# Nanobody variants against a Sulfurimonas UPF0235 protein

A tyrosine on a β-strand, with a valine and a glutamate just before it, was the landmark of this site on the UPF0235 protein FJR47_04130 from Sulfurimonas. All structures and binding effects described here were computed, so however plausible, they remain unmeasured predictions.

Target sequence, possibly a single domain: MKARDLECIFYEWDRDVLVLNILGTPAAKRDVIGKVRGNQLKVSVKAQPEGGRATDYMVSFLAKEFGVSASNIEVVYGRESIHKQLRIKAPKKLPKVIEYK

Starting nanobody: QVQLQESGGGLVQAGDSLRLSCAASGRINSDYDMGWFRQAPGKEREFVAASDSDNIIRDSVKGRFTISRNNAKNTVYLQMNSLKPEDTAVYYCVAARKGYFFLFFRSSKDGYWGQGTQVTVSS

Computed backbone of the complex, before any changes:
């Protein structure tokens, strides 16, 4: 296994659950799923970084992008950090950078 | 062969503290993240804590659990304070090459899981 391959992994499938490492950018101009940076997917949201509110906003945004309800997205850690891990149950849509299992 | 040996589990009462230890043998070194997952009866395994360049703690136990690592002893510790009945689970020590720990909740050829140690918190 190549060292470069280890450093590029930002997601993994646990059965039908997509596990994602996120690098969040609050107070951005647009809500967008950005580029992969190391082992994290950049996600920008317009919401301000206040006590987890940007994370709640991001969860709502990603729910739409992945075709699930917000209740099917769990924040495993990082509710009040830019470094987050999410679990997305049974996503119906995927961004281009993520391959189906 | 690489092995992970957990210790420190047991039966305690709500409000008690418990310290889990995991000693790694073999080729586990500074290129590996180490940490803990847990599995309660009838539930999926869930991430608890990891000791990498930053210590990462699951949000639901932040402030009660802390993780530390002694590289000279190749050992990671989970300090669990203010234990609650919902913390009852088998706690697994996990080691994986850097970049893989937070995505692997099942074994891979560069990731290792211990046998688990039972923690039971009675009310």
């Amino acid at each position: 296994m190549k060292a470069r391959d280890l450093e590029c992994i930002f997601y993994e499938w646990d059965r039908d659950v997509l596990v994602l490492n996120i690098l969040g950018t609050p107070a951005a101009k647009r809500d967008v799923i950005g580029k992969v940076r190391g082992n994290q997917l950049k996600v920008s949201v317009k919401a301000q970084p206040e006590g987890g509110r940007a994370t709640d906003y991001m969860v709502s945004f990603l729910a739409k992008e992945f075709g699930v309800s917000a209740s099917n997205i769990e924040v495993v850690y990082g509710r009040e950090s830019i470094h987050k891990q999410l679990r997305i149950k049974a996503p119906k849509k995927l961004p281009k950078v993520i391959e189906y299992k | 062969q690489v092995q992970l040996q957990e210790s420190g589990g047991g039966l305690v009462q709500a409000g008690d503290s418990l310290r889990l230890s995991c000693a790694a043998s073999g080729r586990i070194n500074s290129d590996y993240d180490m940490g803990w997952f847990r599995q309660a009866p009838g539930k999926e395994r869930e991430f608890v804590a990891a000791s990498d360049s930053d210590n990462i703690i699951r949000d639901s136990v932040k402030g009660r659990f802390t993780i530390s690592r002694n590289n000279a002893k190749n050992t990671v510790y989970l300090q669990m304070n203010s234990l609650k009945p919902e913390d009852t689970a088998v706690y697994y020590c996990v080691a994986a090459r850097k970049g893989y720990f937070f995505l692997f909740f099942r074994s891979s050829k560069d990731g290792y899981w211990g046998q688990g140690t039972q923690v039971t918190v009675s009310s």

Numbering runs sequentially along each chain, without an antibody scheme. The tyrosine, target Y77, initially lay against the binder's framework F47, CDR2 residues I56 and D59, and CDR3 residue F102. Nearby, binder R58 formed a salt bridge with target E74. The rest of CDR3 reached toward the target's N-terminal region, where L103 rested on I9 through E12 and V19, and R106 paired with D14.

Every mutation was made in the binder, and each variant was compared with its parent, the best design up to that point.

## Y100→S and F104→A

The predicted outcome of Y100→S with F104→A was a loss of binding. In the parent's CDR3, Y100 had covered target L6 and I9, while F104 lay against target E12. The variant could not be placed reliably, perhaps because shrinking both rings removed too much packing surface at once.

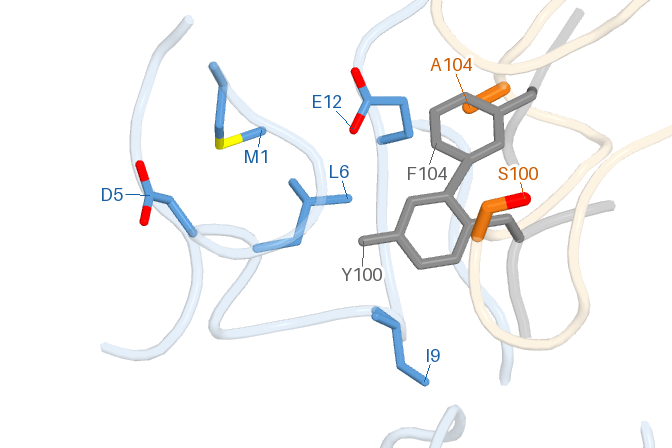
Y100→S and F104→A near target L6, I9 and E12, with old side chains gray, new ones orange and target residues blue. Dashes in these pictures mark polar contacts in a single prediction; some don't hold up in repeat predictions, and the text doesn't count them.

## Y100→S and G111→Y

With Y100→S and G111→Y, the binder was expected to bind about as before, and the parent was kept. Serine gave up the packing on target L6 and I9, and CDR3 position 111 made no lasting contact as either residue. Binder R58 and D59 gained packing on target V76. The ring at 100 thus seemed dispensable in this combination.

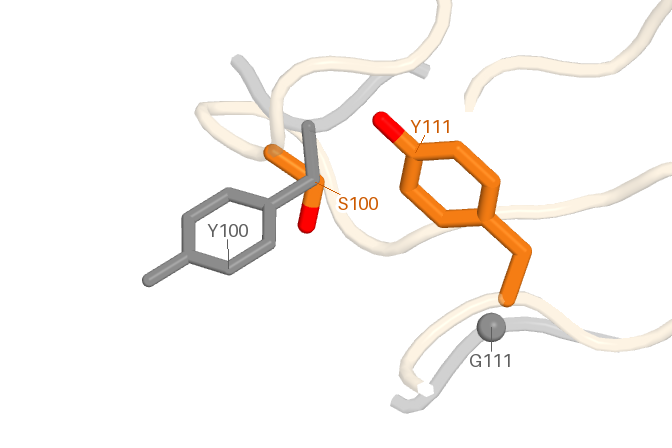
Y100→S and G111→Y, with the old binder laid onto the new pose and no target residue close enough to draw.

## D59→Y, G99→T, F102→M and F104→L

Together, D59→Y, G99→T, F102→M and F104→L were predicted to reduce affinity sharply. D59 had paired backbone to backbone with target V76 and hydrogen-bonded to the main chain of G78 and R79, an arrangement a bulky tyrosine might disrupt. The CDR3 mutations also altered contacts with target L6, Y77 and E12. No dependable pose emerged, and the cause could not be narrowed down.

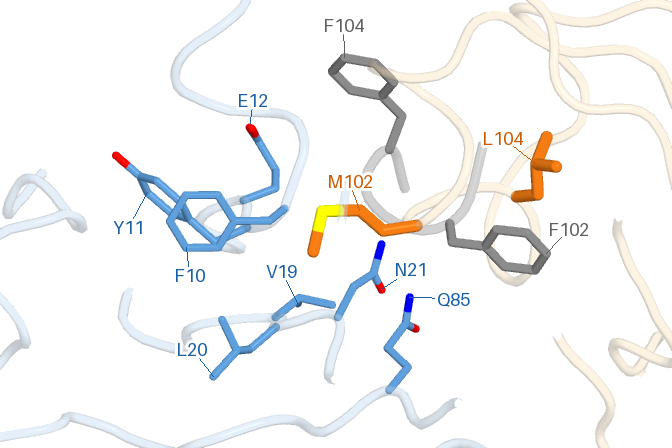
F102→M and F104→L near target F10, Y11, E12, V19 and Q85.

## F104→A and G111→Y

The variant with F104→A and G111→Y showed a predicted affinity gain and became the parent. The binder shifted on the target: A104 only grazed V19 where phenylalanine had packed on E12, and Y100 lost its contact with L6. Y111 still had no stable partner. These contacts did not explain the gain, although the ring at 104 was evidently not required.

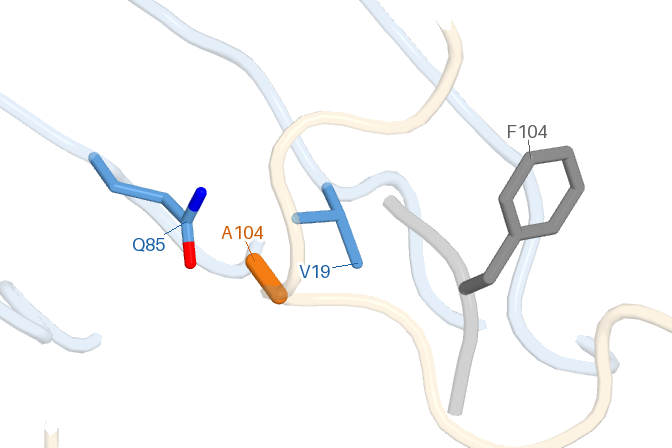
F104→A near target V19 and Q85, with the old binder laid onto the new pose.

## R58→Y and D59→I

R58→Y with D59→I gave a much worse binder by prediction, with no reliable pose. These CDR2 positions had supplied the salt bridge to target E74 and the hydrogen bonds along V76, G78 and R79. Tyrosine carries no positive charge and isoleucine's side chain accepts no hydrogen bonds, so this polar attachment was probably undone.

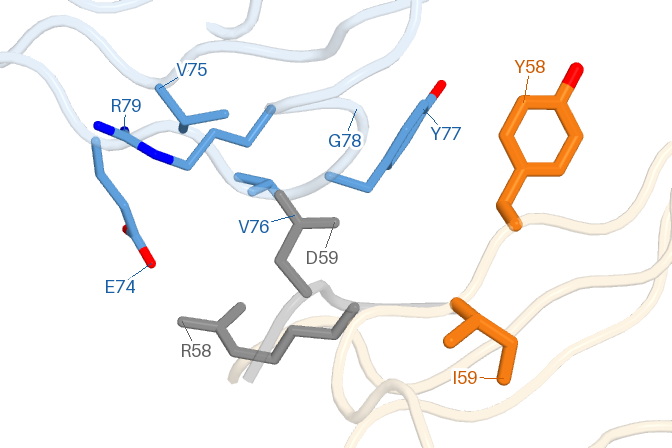
R58→Y and D59→I beside target E74 through R79, with the variant laid onto the earlier pose.

## R58→L, Y100→H, F102→R and F105→I

The set R58→L, Y100→H, F102→R and F105→I was computed to be highly unfavorable for binding. Leucine could not replace the ionic bond to target E74. In CDR3, Y100 had packed on target I9, while F102 and F105 only brushed Q85 and E12. Without a credible pose, the lost charge was a suspect but could not be separated from the loop mutations.

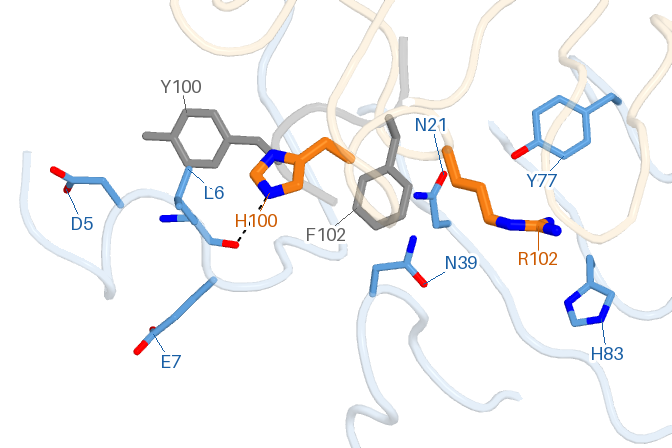
F102→R and Y100→H near target D5, L6, N21, N39 and Y77.

## I56→W, R58→P, F105→I and S107→G

The modelled outcome of I56→W, R58→P, F105→I and S107→G was a large loss, leaving the pose unresolved. Tryptophan may have crowded target Y77, where I56 had packed, and proline both removed the partner for E74 and constrained the CDR2 backbone. Binder F105 and S107 had offered little direct contact to lose.

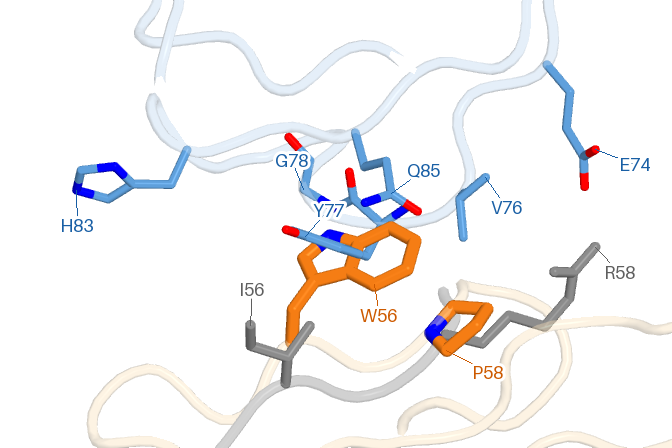
I56→W and R58→P near target E74, V76 and Y77, with the variant laid onto the earlier pose.

## R58→Y, D59→S, G99→L and F102→P

With R58→Y, D59→S, G99→L and F102→P, the binder was predicted to hold the target far less tightly. Both CDR2 charges facing the target's E74 to R79 stretch were gone again. In CDR3, G99 had skimmed target E7, C8, I9 and N39, and F102 had skimmed Q85. No trustworthy pose remained to show whether the leucine or proline added to the damage.

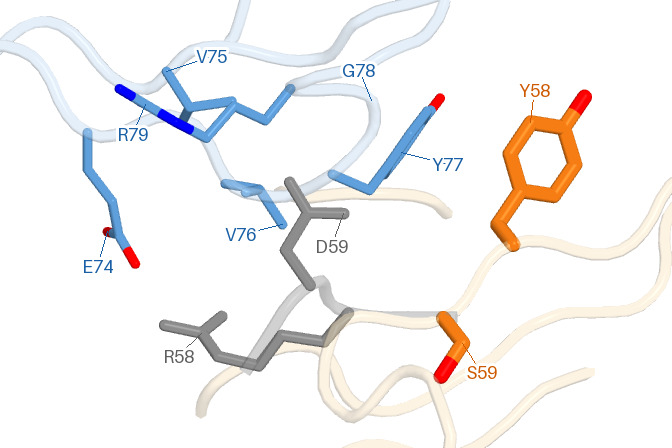
D59→S and R58→Y beside target E74 through R79, with the variant laid onto the earlier pose.

## I56→L and D59→A

I56→L with D59→A was predicted to lower affinity greatly, and the binder could not be positioned with confidence. Leucine kept a hydrophobic side chain where I56 had met target Y77, whereas alanine removed the carboxylate that reached the backbone of G78 and R79. Since R58 was intact, this suggested a role for D59 itself, though the leucine's shape could also have mattered.

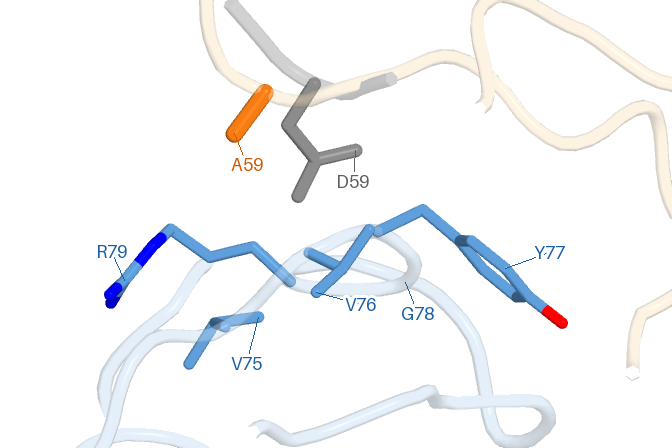
D59→A beside target V76, Y77, G78 and R79.

## R58→N and F101→Y

The variant carrying R58→N and F101→Y showed a predicted affinity loss and no settled pose. F101 in CDR3 had lacked a consistent target contact, and the mutation added only a hydroxyl. The likelier cause was asparagine, which is polar but too short and uncharged to reproduce the salt bridge with target E74.

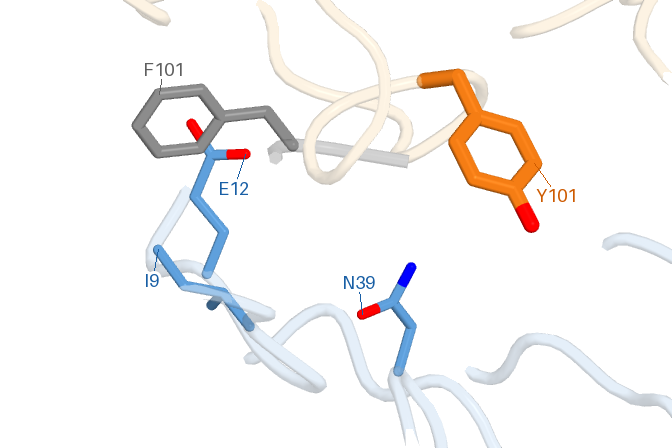
F101→Y near target I9, E12 and N39, with the variant laid onto the earlier pose.

## F105→G and D110→N

F105→G with D110→N gave a much better binder by prediction and became the parent. F105 had scarcely reached target E12, but G105 hydrogen-bonded to it through the backbone, as did S107. Binder A104 gained packing on target D14, although R106 came near the like-charged R15. N110, previously out of contact as aspartate, grazed target L6.

Glycine plausibly let CDR3 turn its main chain toward E12, while asparagine removed a negative charge facing an acidic region. Their contributions were not separated.

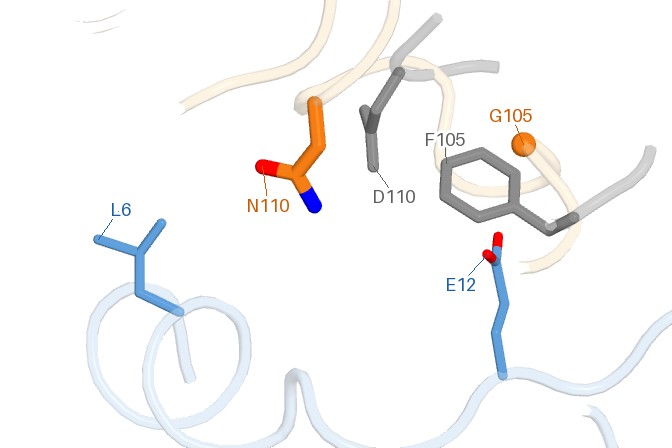
F105→G and D110→N near target E12 and L6.

## R97→P, Y100→G, F101→G and K109→Y

The CDR3 mutations R97→P, Y100→G, F101→G and K109→Y were predicted to be very unfavorable for binding. In this parent, Y100 had engaged target D5, L6 and I9, F101 had packed on N21, N39 and Q40, and K109 had formed a salt bridge with D5. The glycines offered only light contacts and a backbone bond to target Q85, while P97 and Y109 found no regular partner. Binder R106 also lost its salt bridge to D14, suggesting that the disturbance spread along the loop.

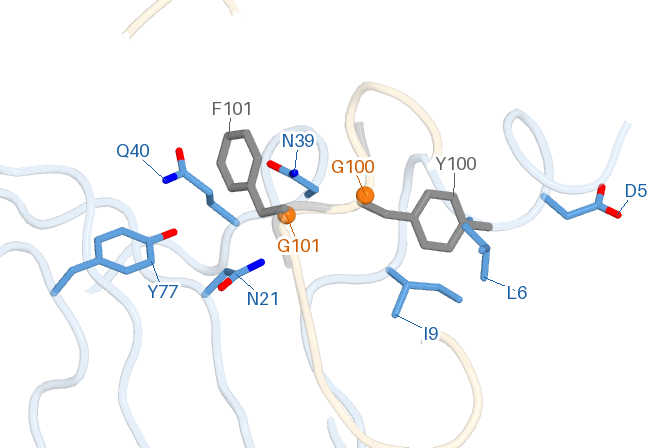
F101→G and Y100→G near target D5, L6, I9, N21, N39 and Q40.

## Y100→S and L103→M

The computed outcome of Y100→S with L103→M was weaker binding. Methionine covered the same target residues as leucine, F10 through E12, V19 and N21, but serine abandoned D5, L6 and I9 and merely brushed N21. Backbone bonds from binder F102 to Q85 and from G105 to E12 also vanished. Serine had been tolerated earlier, so the changed loop context or the more flexible methionine may have been responsible.

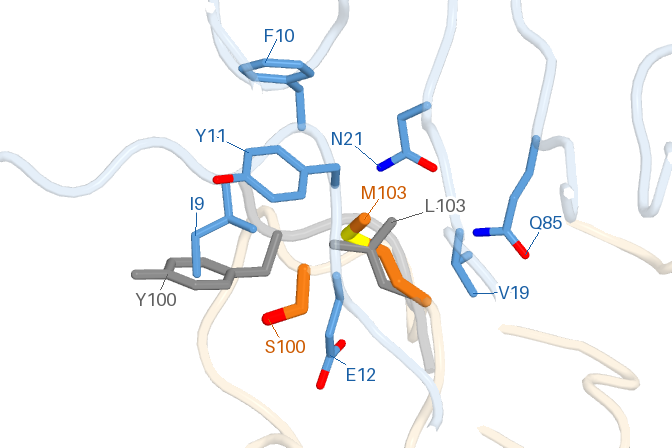
L103→M and Y100→S near target I9 through E12, V19 and N21.

## I57→L and S107→F

With I57→L and S107→F, the binder was expected to bind less tightly. CDR2 position 57 stayed at the fringe of target Y77. F107 kept the backbone bond to target E12 and added packing on I9 and E12. The extra contact brought no predicted benefit, and the contacts left the loss unexplained.

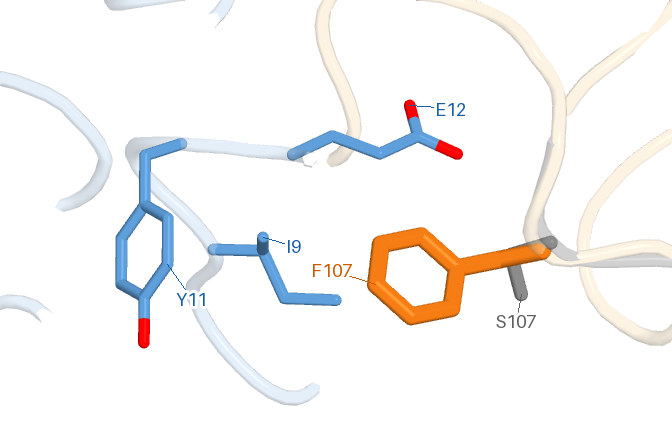
S107→F near target I9, Y11 and E12.

## R58→V and A104→R

R58→V with A104→R was predicted to cut affinity severely, and no convincing pose survived. Valine removed the salt bridge to target E74. A104 had fitted against target E12 and D14, with a backbone bond to E12. Arginine might seem suited to those acids, but it did not rescue the variant and may have been too large for the tightened loop.

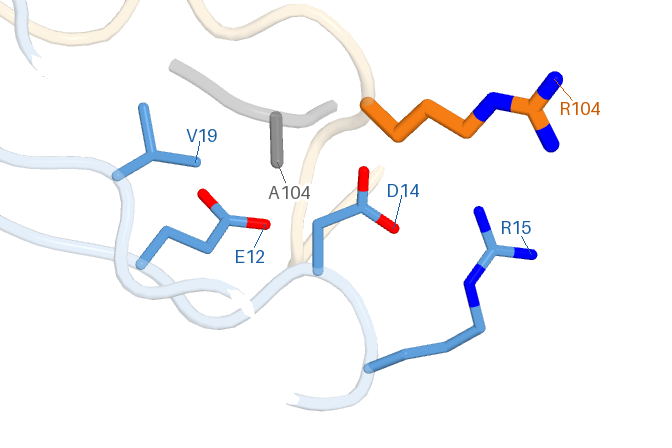
A104→R near target E12, D14, R15 and V19.

## D52→G, I56→T, G99→V and Y100→A

The variant with D52→G, I56→T, G99→V and Y100→A showed a large predicted affinity gain and became the parent. G99 had only skimmed target I9 and N39, whereas V99 packed on R4, E7 and C8 and paired backbone to backbone with I9. A100 kept the I9 packing but gave up D5 and L6. Binder L103 extended onto target I9 and L20, and K98 gained a backbone bond to N39.

In CDR2, T56 still packed on target Y77 and position 52 remained out of contact. The gain therefore seemed to arise in CDR3, where valine's preference for an extended backbone could favor strand-like pairing.

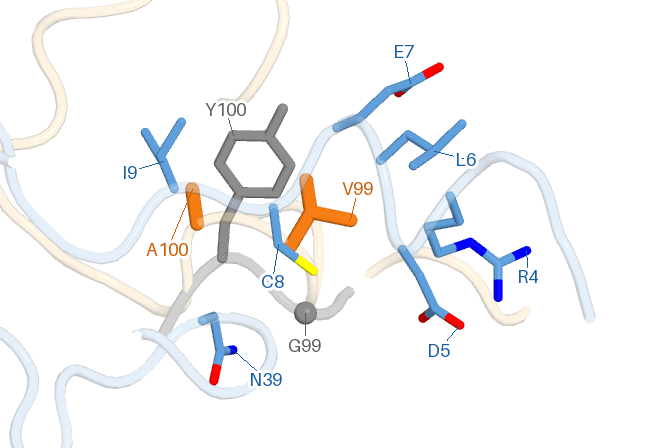
G99→V and Y100→A beside target R4 through I9 and N39.

## V99→G and A100→Y

Reverting with V99→G and A100→Y gave a much worse binder by prediction. Tyrosine recovered packing on target L6, but glycine lost valine's contacts, including the backbone pairing with I9. Binder R97 lost a salt bridge to target E7, and K98 its bond to N39. Because G52 and T56 were retained, this supported the V99 and A100 pair as important, without dividing the credit between them.

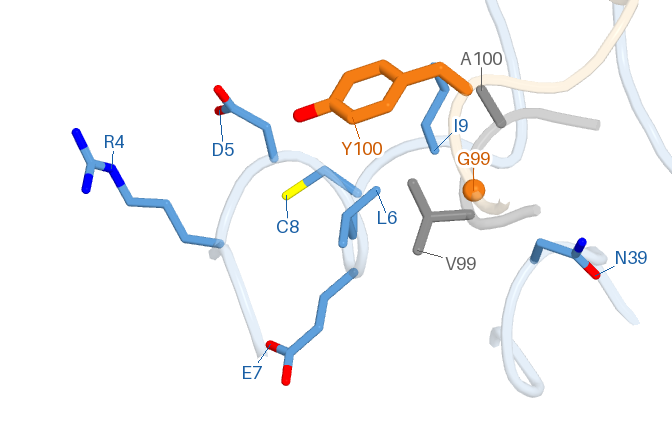
V99→G and A100→Y beside target R4 through I9 and N39.

## L103→T and R106→Q

L103→T with R106→Q was computed to be strongly unfavorable for binding. Leucine had spanned target I9 through E12 and V19 through N21, but the smaller, polar threonine reached only E12. Glutamine kept the backbone bond to E12 and lost the salt bridge to D14. The pose moved, and although binder S107 added a bond to E12, the links from R97, K98 and V99 to target E7 and N39 broke. Both hydrophobic cover and charge pairing probably mattered.

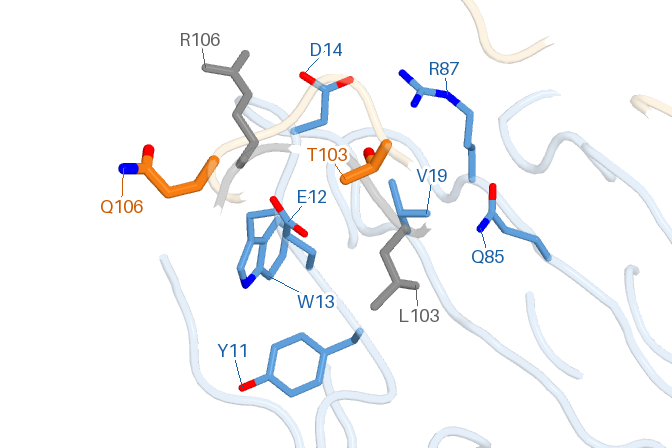
L103→T and R106→Q near target Y11, E12, D14 and V19.

## D31→G and S107→V

The predicted outcome of D31→G with S107→V was a large loss of binding. Glycine removed a CDR1 salt bridge to target R4, while V107 kept the backbone bond to target E12 and added packing there. Binder R97, K98 and V99 lost their bonds to target E7, N39 and I9, respectively. D31 may have steadied the target's N-terminal helix against CDR3, though the valine could also have distorted the loop.

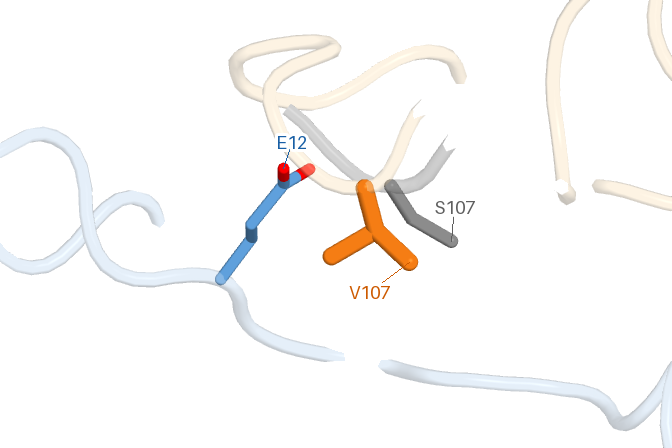
S107→V beside target E12.

## The resulting design

The best design carried D52→G, I56→T, G99→V, Y100→A, F104→A, F105→G, D110→N and G111→Y. It was predicted to bind far better than the start, with a confidently modelled interface in which Y111 now packed on and hydrogen-bonded to target E12.

Final nanobody: QVQLQESGGGLVQAGDSLRLSCAASGRINSDYDMGWFRQAPGKEREFVAASGSDNTIRDSVKGRFTISRNNAKNTVYLQMNSLKPEDTAVYYCVAARKVAFFLAGRSSKNYYWGQGTQVTVSS

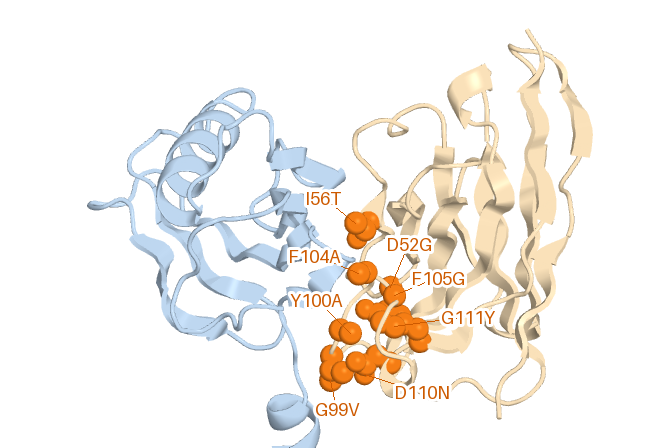
The whole final complex, with the target pale blue, the binder pale orange and side chains differing from the start as orange spheres.

## What this target wants from a binder

The predictions favored two attachments. At the target's E74 to R79 stretch, they favored arginine at binder position 58 for E74 and aspartate at 59 for the backbone of G78 and R79, with F47 and either isoleucine or threonine at 56 against Y77. Every variant replacing R58 or D59 lost its reliable pose, although each also carried other mutations.

At the target's N-terminal region, the predictions favored a CDR3 whose backbone lay close to the surface. That meant valine and alanine at 99 and 100 along I9, hydrophobic leucine at 103 across the neighboring strands, and small residues at 104, 105 and 107 around E12. Binder D31, R97 and R106 supplied complementary charges for target R4, E7 and D14.

The models argued against removing those charges, making 103 small and polar, or enlarging 107 simply to add contact. Several aromatic CDR3 side chains proved replaceable, and the largest predicted gains came with new backbone hydrogen bonds to target I9 and E12.